# Substitutions in a minibinder against a fructose-like EIIB protein

The target is PTS system fructose-like EIIB component 1 from Escherichia coli O157:H7.

Target sequence: MSKKLIALCACPMGLAHTFMAAQALEEAAVEAGYEVKIETQGADGIQNRLTAQDIAEATIIIHSVAVTPEDNERFESRDVYEITLQDAIKNAAGIIKEIEEMIASEQQ

Starting binder: GLIQLSENTYLAFEDEKRGRSYRAIIDGNRVTLRYTSPIMTMRFAPIDVESEDELIEFLRENVPGYQ

Modelled complex:
Amino acid sequence: MSKKLIALCACPMGLAHTFMAAQALEEAAVEAGYEVKIETQGADGIQNRLTAQDIAEATIIIHSVAVTPEDNERFESRDVYEITLQDAIKNAAGIIKEIEEMIASEQQ
Amino acid sequence: GLIQLSENTYLAFEDEKRGRSYRAIIDGNRVTLRYTSPIMTMRFAPIDVESEDELIEFLRENVPGYQ
């Protein structure tokens, strides 16, 4: 079965950093073999909104945010990995690798 | 065991050399475990525990090296 990674990137002021973080996460996740869906929340509103099905099906859920996301209660019952927009931009691949290592250790 | 850091927050494990730690936020019966590393934080899905034994079991299952 394919693995699914979802993310939410949010910044109240800066569209560029939100887009850059989302792009970095998508590229790294695709390279790692994930089906990917990323919601952004910025000055232009919510784009690519994650559904309840997306959240339930995801193997990995990442919040790369500068503010608390809108409708954050959607994620209350799930494990969530939290990173800054800056760390997503500069090290998305390293972050995903560390997450994968944590998941692999749990499955043994 | 747990070391209290603040009103509701306890340290469960720390690897100071690697900058990794696990903290439990305990509010009544509700426990939220958080993992922190130099590059990320993970918030575990919160659970409700009914006893000290359940809390200990949860910590042992999720925190490497918890005694």

Structures and outcomes alike are computed, with no assay behind them.

## The binder's pairing strand and its neighbours

Step 1. Does I39R/M40Q make the binder–target association less stable?

Prediction: Yes, far less stable. In the starting design, our baseline, binder Ile39 rests against target Ile95 and Glu98, and binder Met40 against target Tyr81, Glu98 and Ile99. The variant has no reliable pose. Polar side chains probably suit this partly hydrophobic patch poorly, though neither substitution is tested alone.

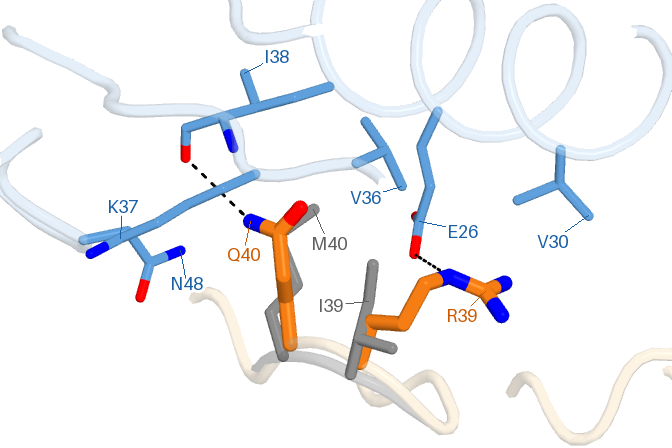
I39R/M40Q, with the old binder overlaid on the new pose: old side chains gray, new ones orange, and target residues including Val30, Val36 and Ile38 blue. Only one of the repeated predictions is pictured each time, with dashes for its possible hydrogen bonds; the discussion ignores those that don't recur across predictions.

Step 2. With R30N, would the binder hold the target more firmly?

Prediction: No, about as firmly as before. Neither arginine nor asparagine makes a lasting target contact from this strand position. Binder Ala45 gains contact with target Ser77, but the baseline stays.

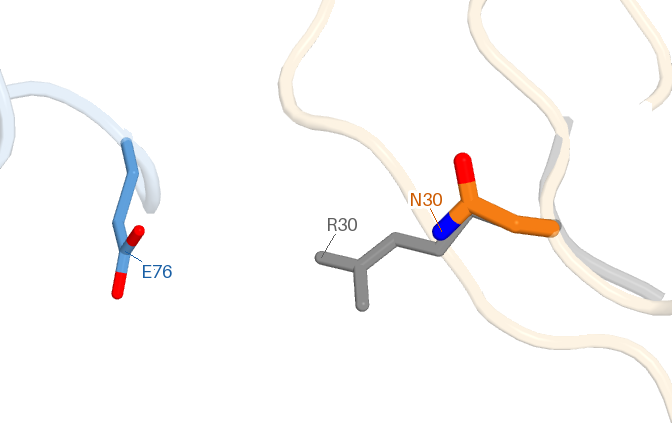
R30N beside target Glu76.

Step 3. Is R43L expected to enhance or reduce affinity?

Prediction: Reduce it greatly. Binder Arg43 pairs backbone to backbone with target Val80 and hydrogen-bonds to the backbone of target Phe75, Glu76 and Arg78. Leucine's side chain cannot form hydrogen bonds, which may matter in this baseline, but its pose is too uncertain to establish the cause.

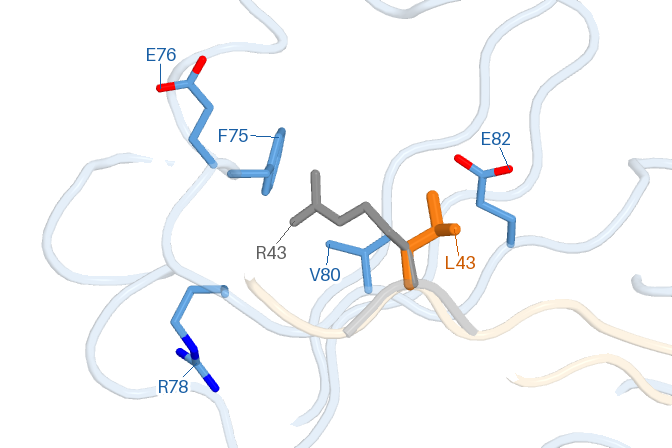
R43L with target Phe75, Glu76, Arg78 and Val80.

Step 4. What is the verdict on Y35W/I39K/T41Y?

Prediction: Detrimental. Binder Tyr35 hydrogen-bonds to target Glu98 and touches target Met102, binder Ile39 meets target Ile95, and binder Thr41 pairs with the backbone of target Glu82. The variant cannot be placed reliably. Added bulk or a charge beside the hydrophobic patch could be responsible.

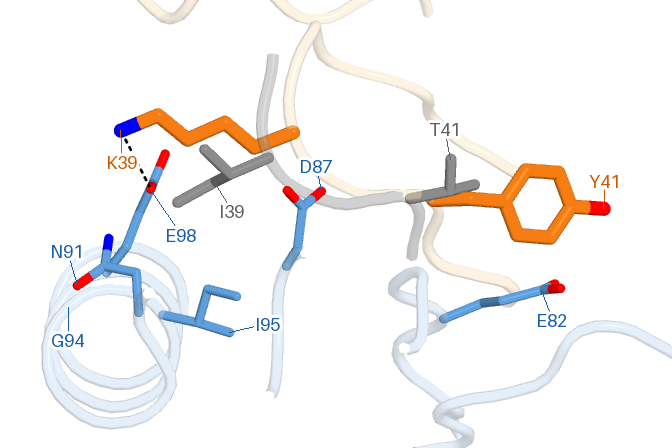
I39K and T41Y with target Glu82, Ile95 and Glu98.

Step 5. What does I39L/E50K do to affinity?

Prediction: Raises it, and both substitutions enter the baseline. Like isoleucine, binder Leu39 reaches from its loop to target Ile95 and Glu98. Binder loop position 50 has no steady contact before or after, while binder Ala45 gains one with target Ser77. Leucine may fit better, or lysine may complement the acidic target surface; the contacts do not settle it.

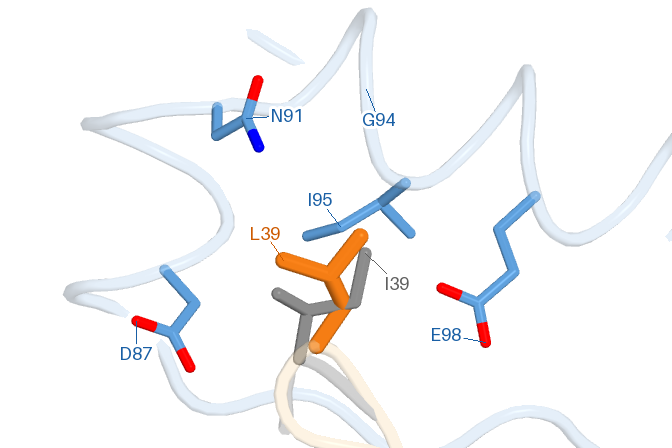
I39L with target Gly94, Ile95 and Glu98.

Step 6. Is M42K neutral as far as binding goes?

Prediction: No, it is highly beneficial, and it joins the baseline. On the pairing strand, binder Met42 lies against target Asp79 and Tyr81. Lysine keeps both contacts, adding salt bridges to target Asp79 and Glu106 and a hydrogen bond to Tyr81. Its hydrocarbon stem apparently stands in for methionine while its charged tip engages the acids.

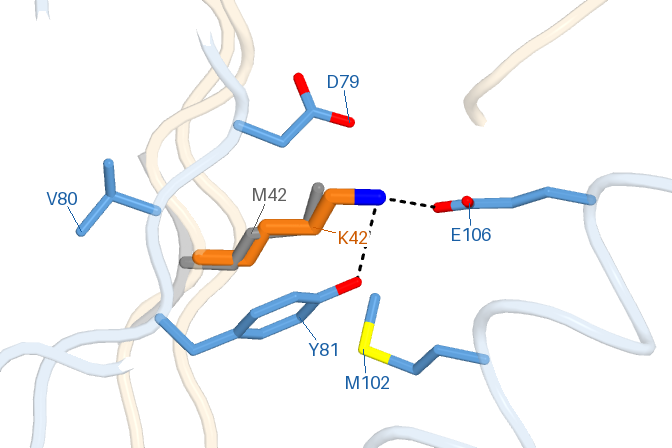
M42K with target Asp79, Tyr81 and Glu106.

## An outlying loop and the sheet facing the target helix

Step 7. Does Y66F make the association less stable?

Prediction: No, stability is about the same. This binder loop position has no persistent target contact with or without the hydroxyl. Binder Pro46 picks up contact with target Glu76, but the baseline keeps Tyr66.

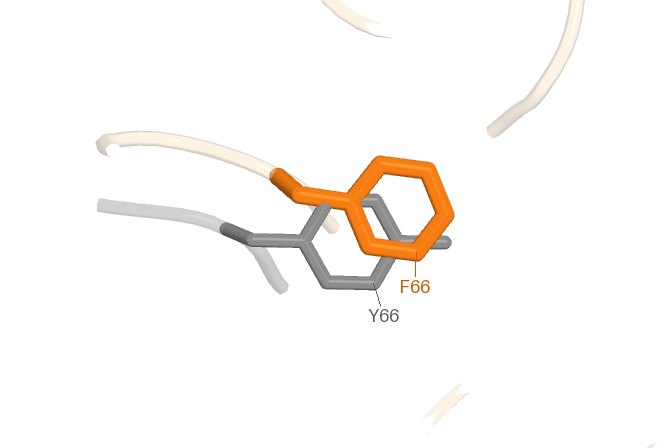
Y66F, with no target residue near enough to draw.

Step 8. Would the binder hold on more firmly with R20Y/Y35A/R43V?

Prediction: Yes, slightly, and all three are carried forward. Binder Arg20 has no steady contact, whereas Tyr20 hydrogen-bonds to target Glu98 and leans on target Met102. It seems to inherit the role of binder Tyr35, whose replacement alanine only grazes Met102.

Binder Val43 gives up arginine's side-chain hydrogen bonds, keeps the backbone pairing with target Val80 and touches target Glu82. Valine generally suits strands, but no single substitution can be credited.

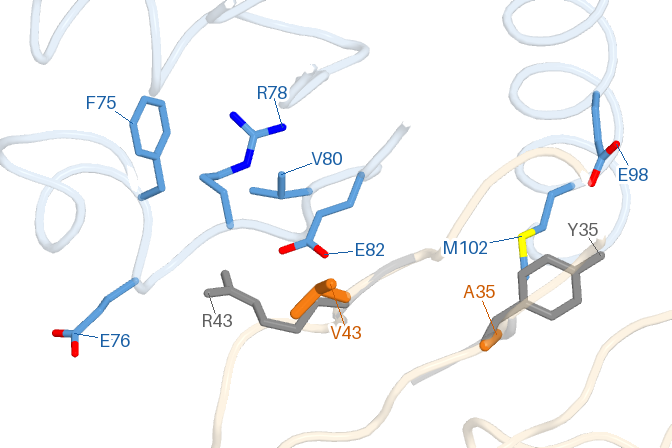
Y35A and R43V with target Val80, Glu82, Glu98 and Met102.

Step 9. Should we expect S37Y to enhance or reduce affinity?

Prediction: Reduce it. Binder Ser37 hydrogen-bonds to target Glu98, while tyrosine lies against target Met102 instead. Binder Tyr20 also loses its bond to Glu98 and its contact with Met102, suggesting that the two rings compete for space.

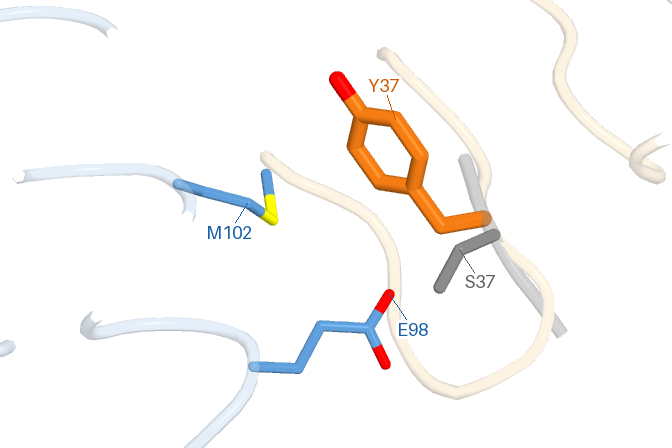
S37Y with target Glu98 and Met102.

## Along the target's strand and nearby acids

Step 10. What is the verdict on T41P/K42V/V43P?

Prediction: Severely detrimental. Binder Thr41 and Val43 pair with the backbone of target Glu82 and Val80, and binder Lys42 bridges target Asp79 and Glu106. No dependable pose emerges for the variant. Proline lacks a backbone NH and valine lacks a charge, so pairing and salt bridges probably both suffer.

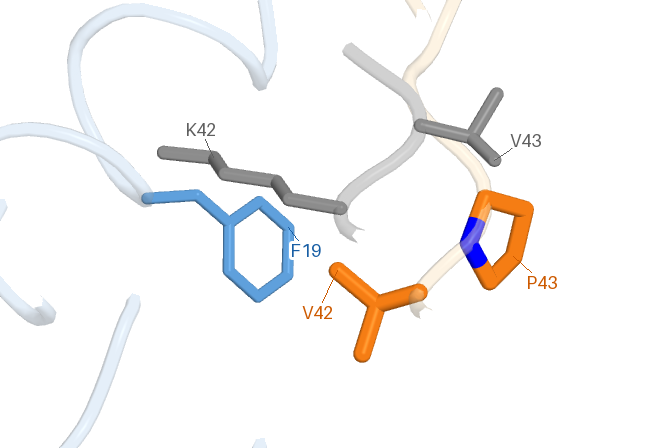
K42V and V43P near target Phe19, with the old binder overlaid on the new pose.

Step 11. What does Y20R/K42I/V43R do to affinity?

Prediction: Lowers it sharply. Binder Arg20 forms a salt bridge with target Glu98 in place of tyrosine's hydrogen bond, and binder Arg43 reaches the backbone of target Phe75 and Arg78. However, binder Ile42 retains only contact with target Tyr81 and Met102, and binder Ser37 loses its bond to Glu98. Given step 6, losing lysine's salt bridges is a likely contributor.

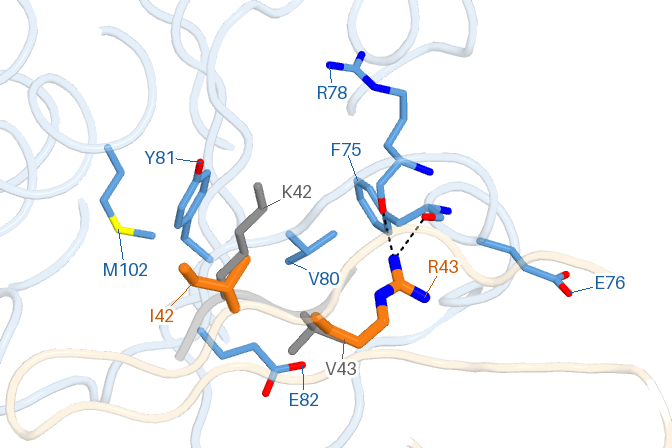
K42I and V43R with target Phe75, Arg78, Tyr81 and Met102.

Step 12. Is V43K a neutral change for binding?

Prediction: No, it is detrimental. Lysine keeps the backbone bond to target Val80 and swaps valine's packing against target Glu82 for a salt bridge. Meanwhile, binder Arg34 loses its own bridge to Glu82, and binder Arg30 loses one to target Glu76. The new charge seems to displace existing partners.

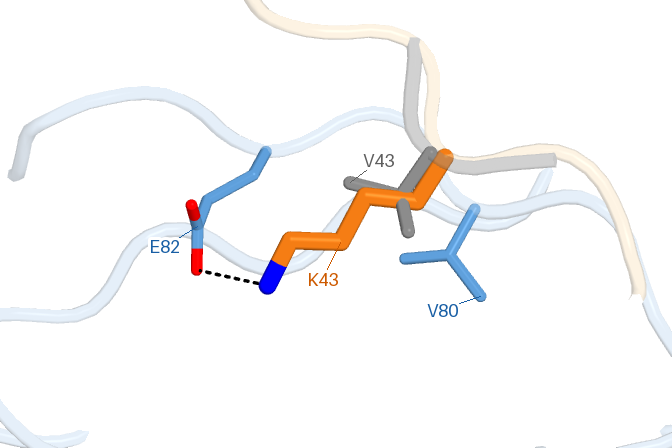
V43K with target Val80 and Glu82.

Step 13. Does T41H/F44K/A45K destabilize the association?

Prediction: Yes, greatly. In the baseline, binder Thr41 pairs with target Glu82, and binder Phe44 brushes target Asp79 and Glu106. Binder Ala45 nestles against target Ser77 and Arg78, its backbone bonded to Asp79. Lysine may be too large there, but the variant's uncertain placement leaves the cause open.

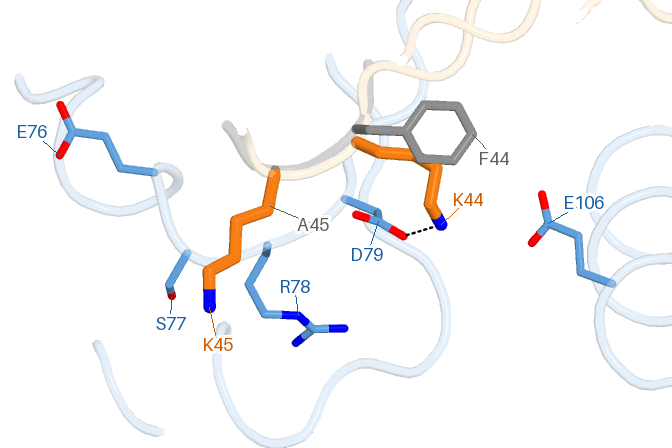
F44K and A45K with target Ser77, Arg78, Asp79 and Glu106.

Step 14. Would L39Y/T41I give a firmer hold?

Prediction: No, a weaker one. Binder Leu39 sits against target Glu98, whereas tyrosine only skims it and nearby residues. Binder Ile41 preserves the backbone bond to target Glu82, but binder Arg30 loses its bridge to target Glu76. A poorly seated ring is plausible, though isoleucine may contribute.

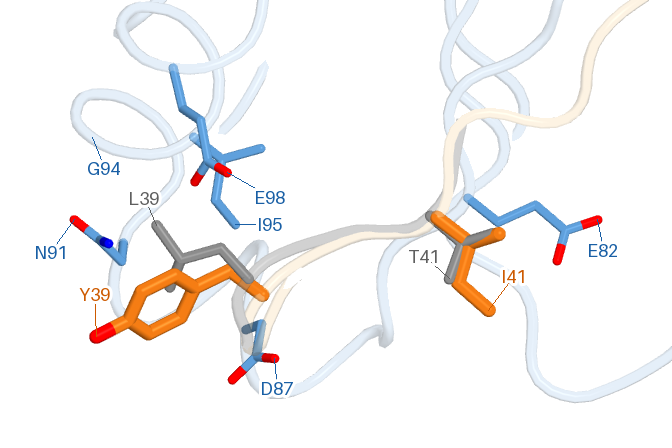
L39Y/T41I with target Glu82, Asp87, Ile95 and Glu98.

Step 15. Is Y20R/K42M/V43R expected to enhance or reduce affinity?

Prediction: Reduce it greatly. The binder's new arginines make the same contacts as in step 11. Binder Met42 touches target Asp79, Tyr81 and Met102 as lysine does, but forms no salt bridges. This again suggests that the charge matters, although the arginines may share the blame.

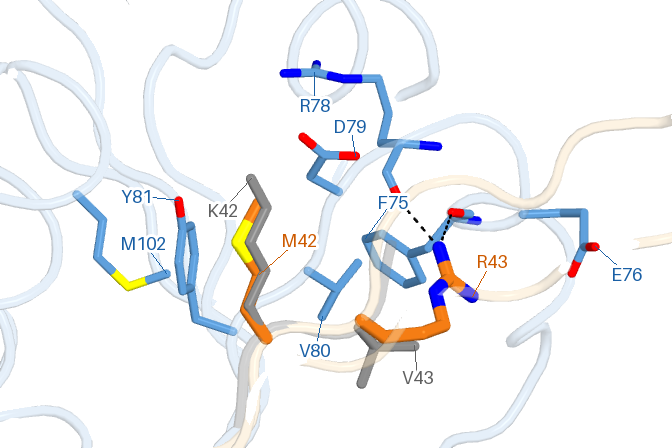
K42M and V43R with target Arg78, Asp79, Tyr81 and Met102.

Step 16. What is the verdict on R34N/K42Y?

Prediction: Strongly detrimental. Binder Arg34 bridges to target Glu82, and binder Lys42 to target Asp79 and Glu106. Both replacements are uncharged, and the variant finds no trustworthy pose. Lost charge pairing is the likely reason.

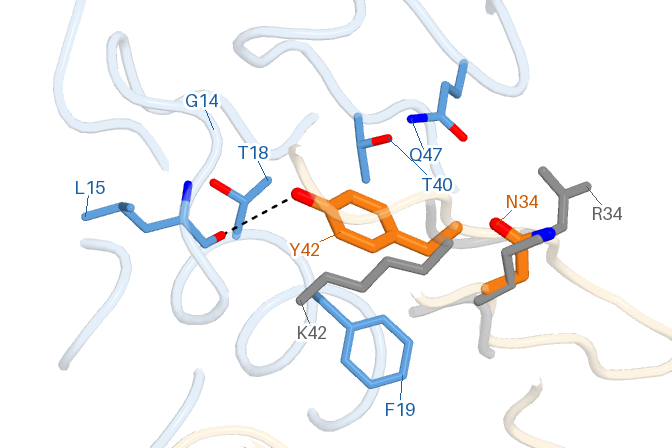
R34N/K42Y near target Leu15, Thr18 and Phe19, with the old binder overlaid on the new pose.

## The whole interface

The best design is the baseline from step 8. It carries R20Y/Y35A/I39L/M42K/R43V/E50K and is predicted, with a confidently modelled interface, to bind far better than the start.

Final binder: GLIQLSENTYLAFEDEKRGYSYRAIIDGNRVTLRATSPLMTKVFAPIDVKSEDELIEFLRENVPGYQ

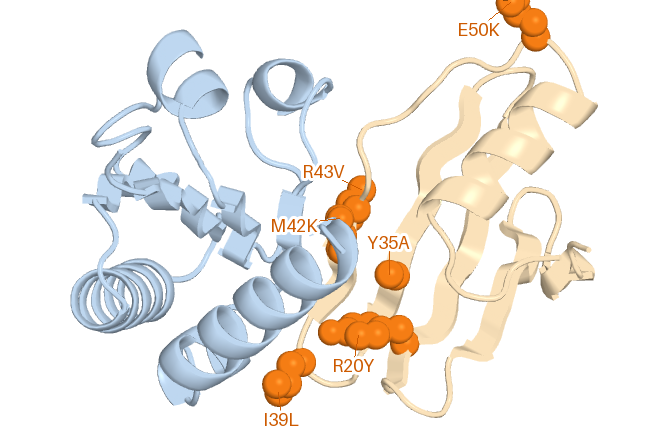
The final complex, target pale blue and binder pale orange, with side chains that differ from the start as orange spheres.

The predictions favor a binder strand whose positions 41 and 43 pair with the backbone of target Glu82 and Val80. The clearest side-chain preference is lysine at binder position 42, which combines packing against target Tyr81 with salt bridges to target Asp79 and Glu106. Binder Arg34 bridges to target Glu82, and beside it valine is preferred to lysine at position 43.

Toward the target helix, the favored design has hydrophobic Leu39 and Met40, with the hydroxyls of Tyr20 and the small Ser37 available to target Glu98. At the strand's other end, compact binder Ala45 fits against the target loop.

The predictions disfavor tyrosine at binder position 37 and, in the starting design, leucine at 43. On evidence from combined substitutions only, they also argue against prolines in the pairing strand, polar replacements at 39 and 40, and lysines at 44 and 45. Even on this acidic surface, added positive charge appears most useful where it finds a partner without displacing another.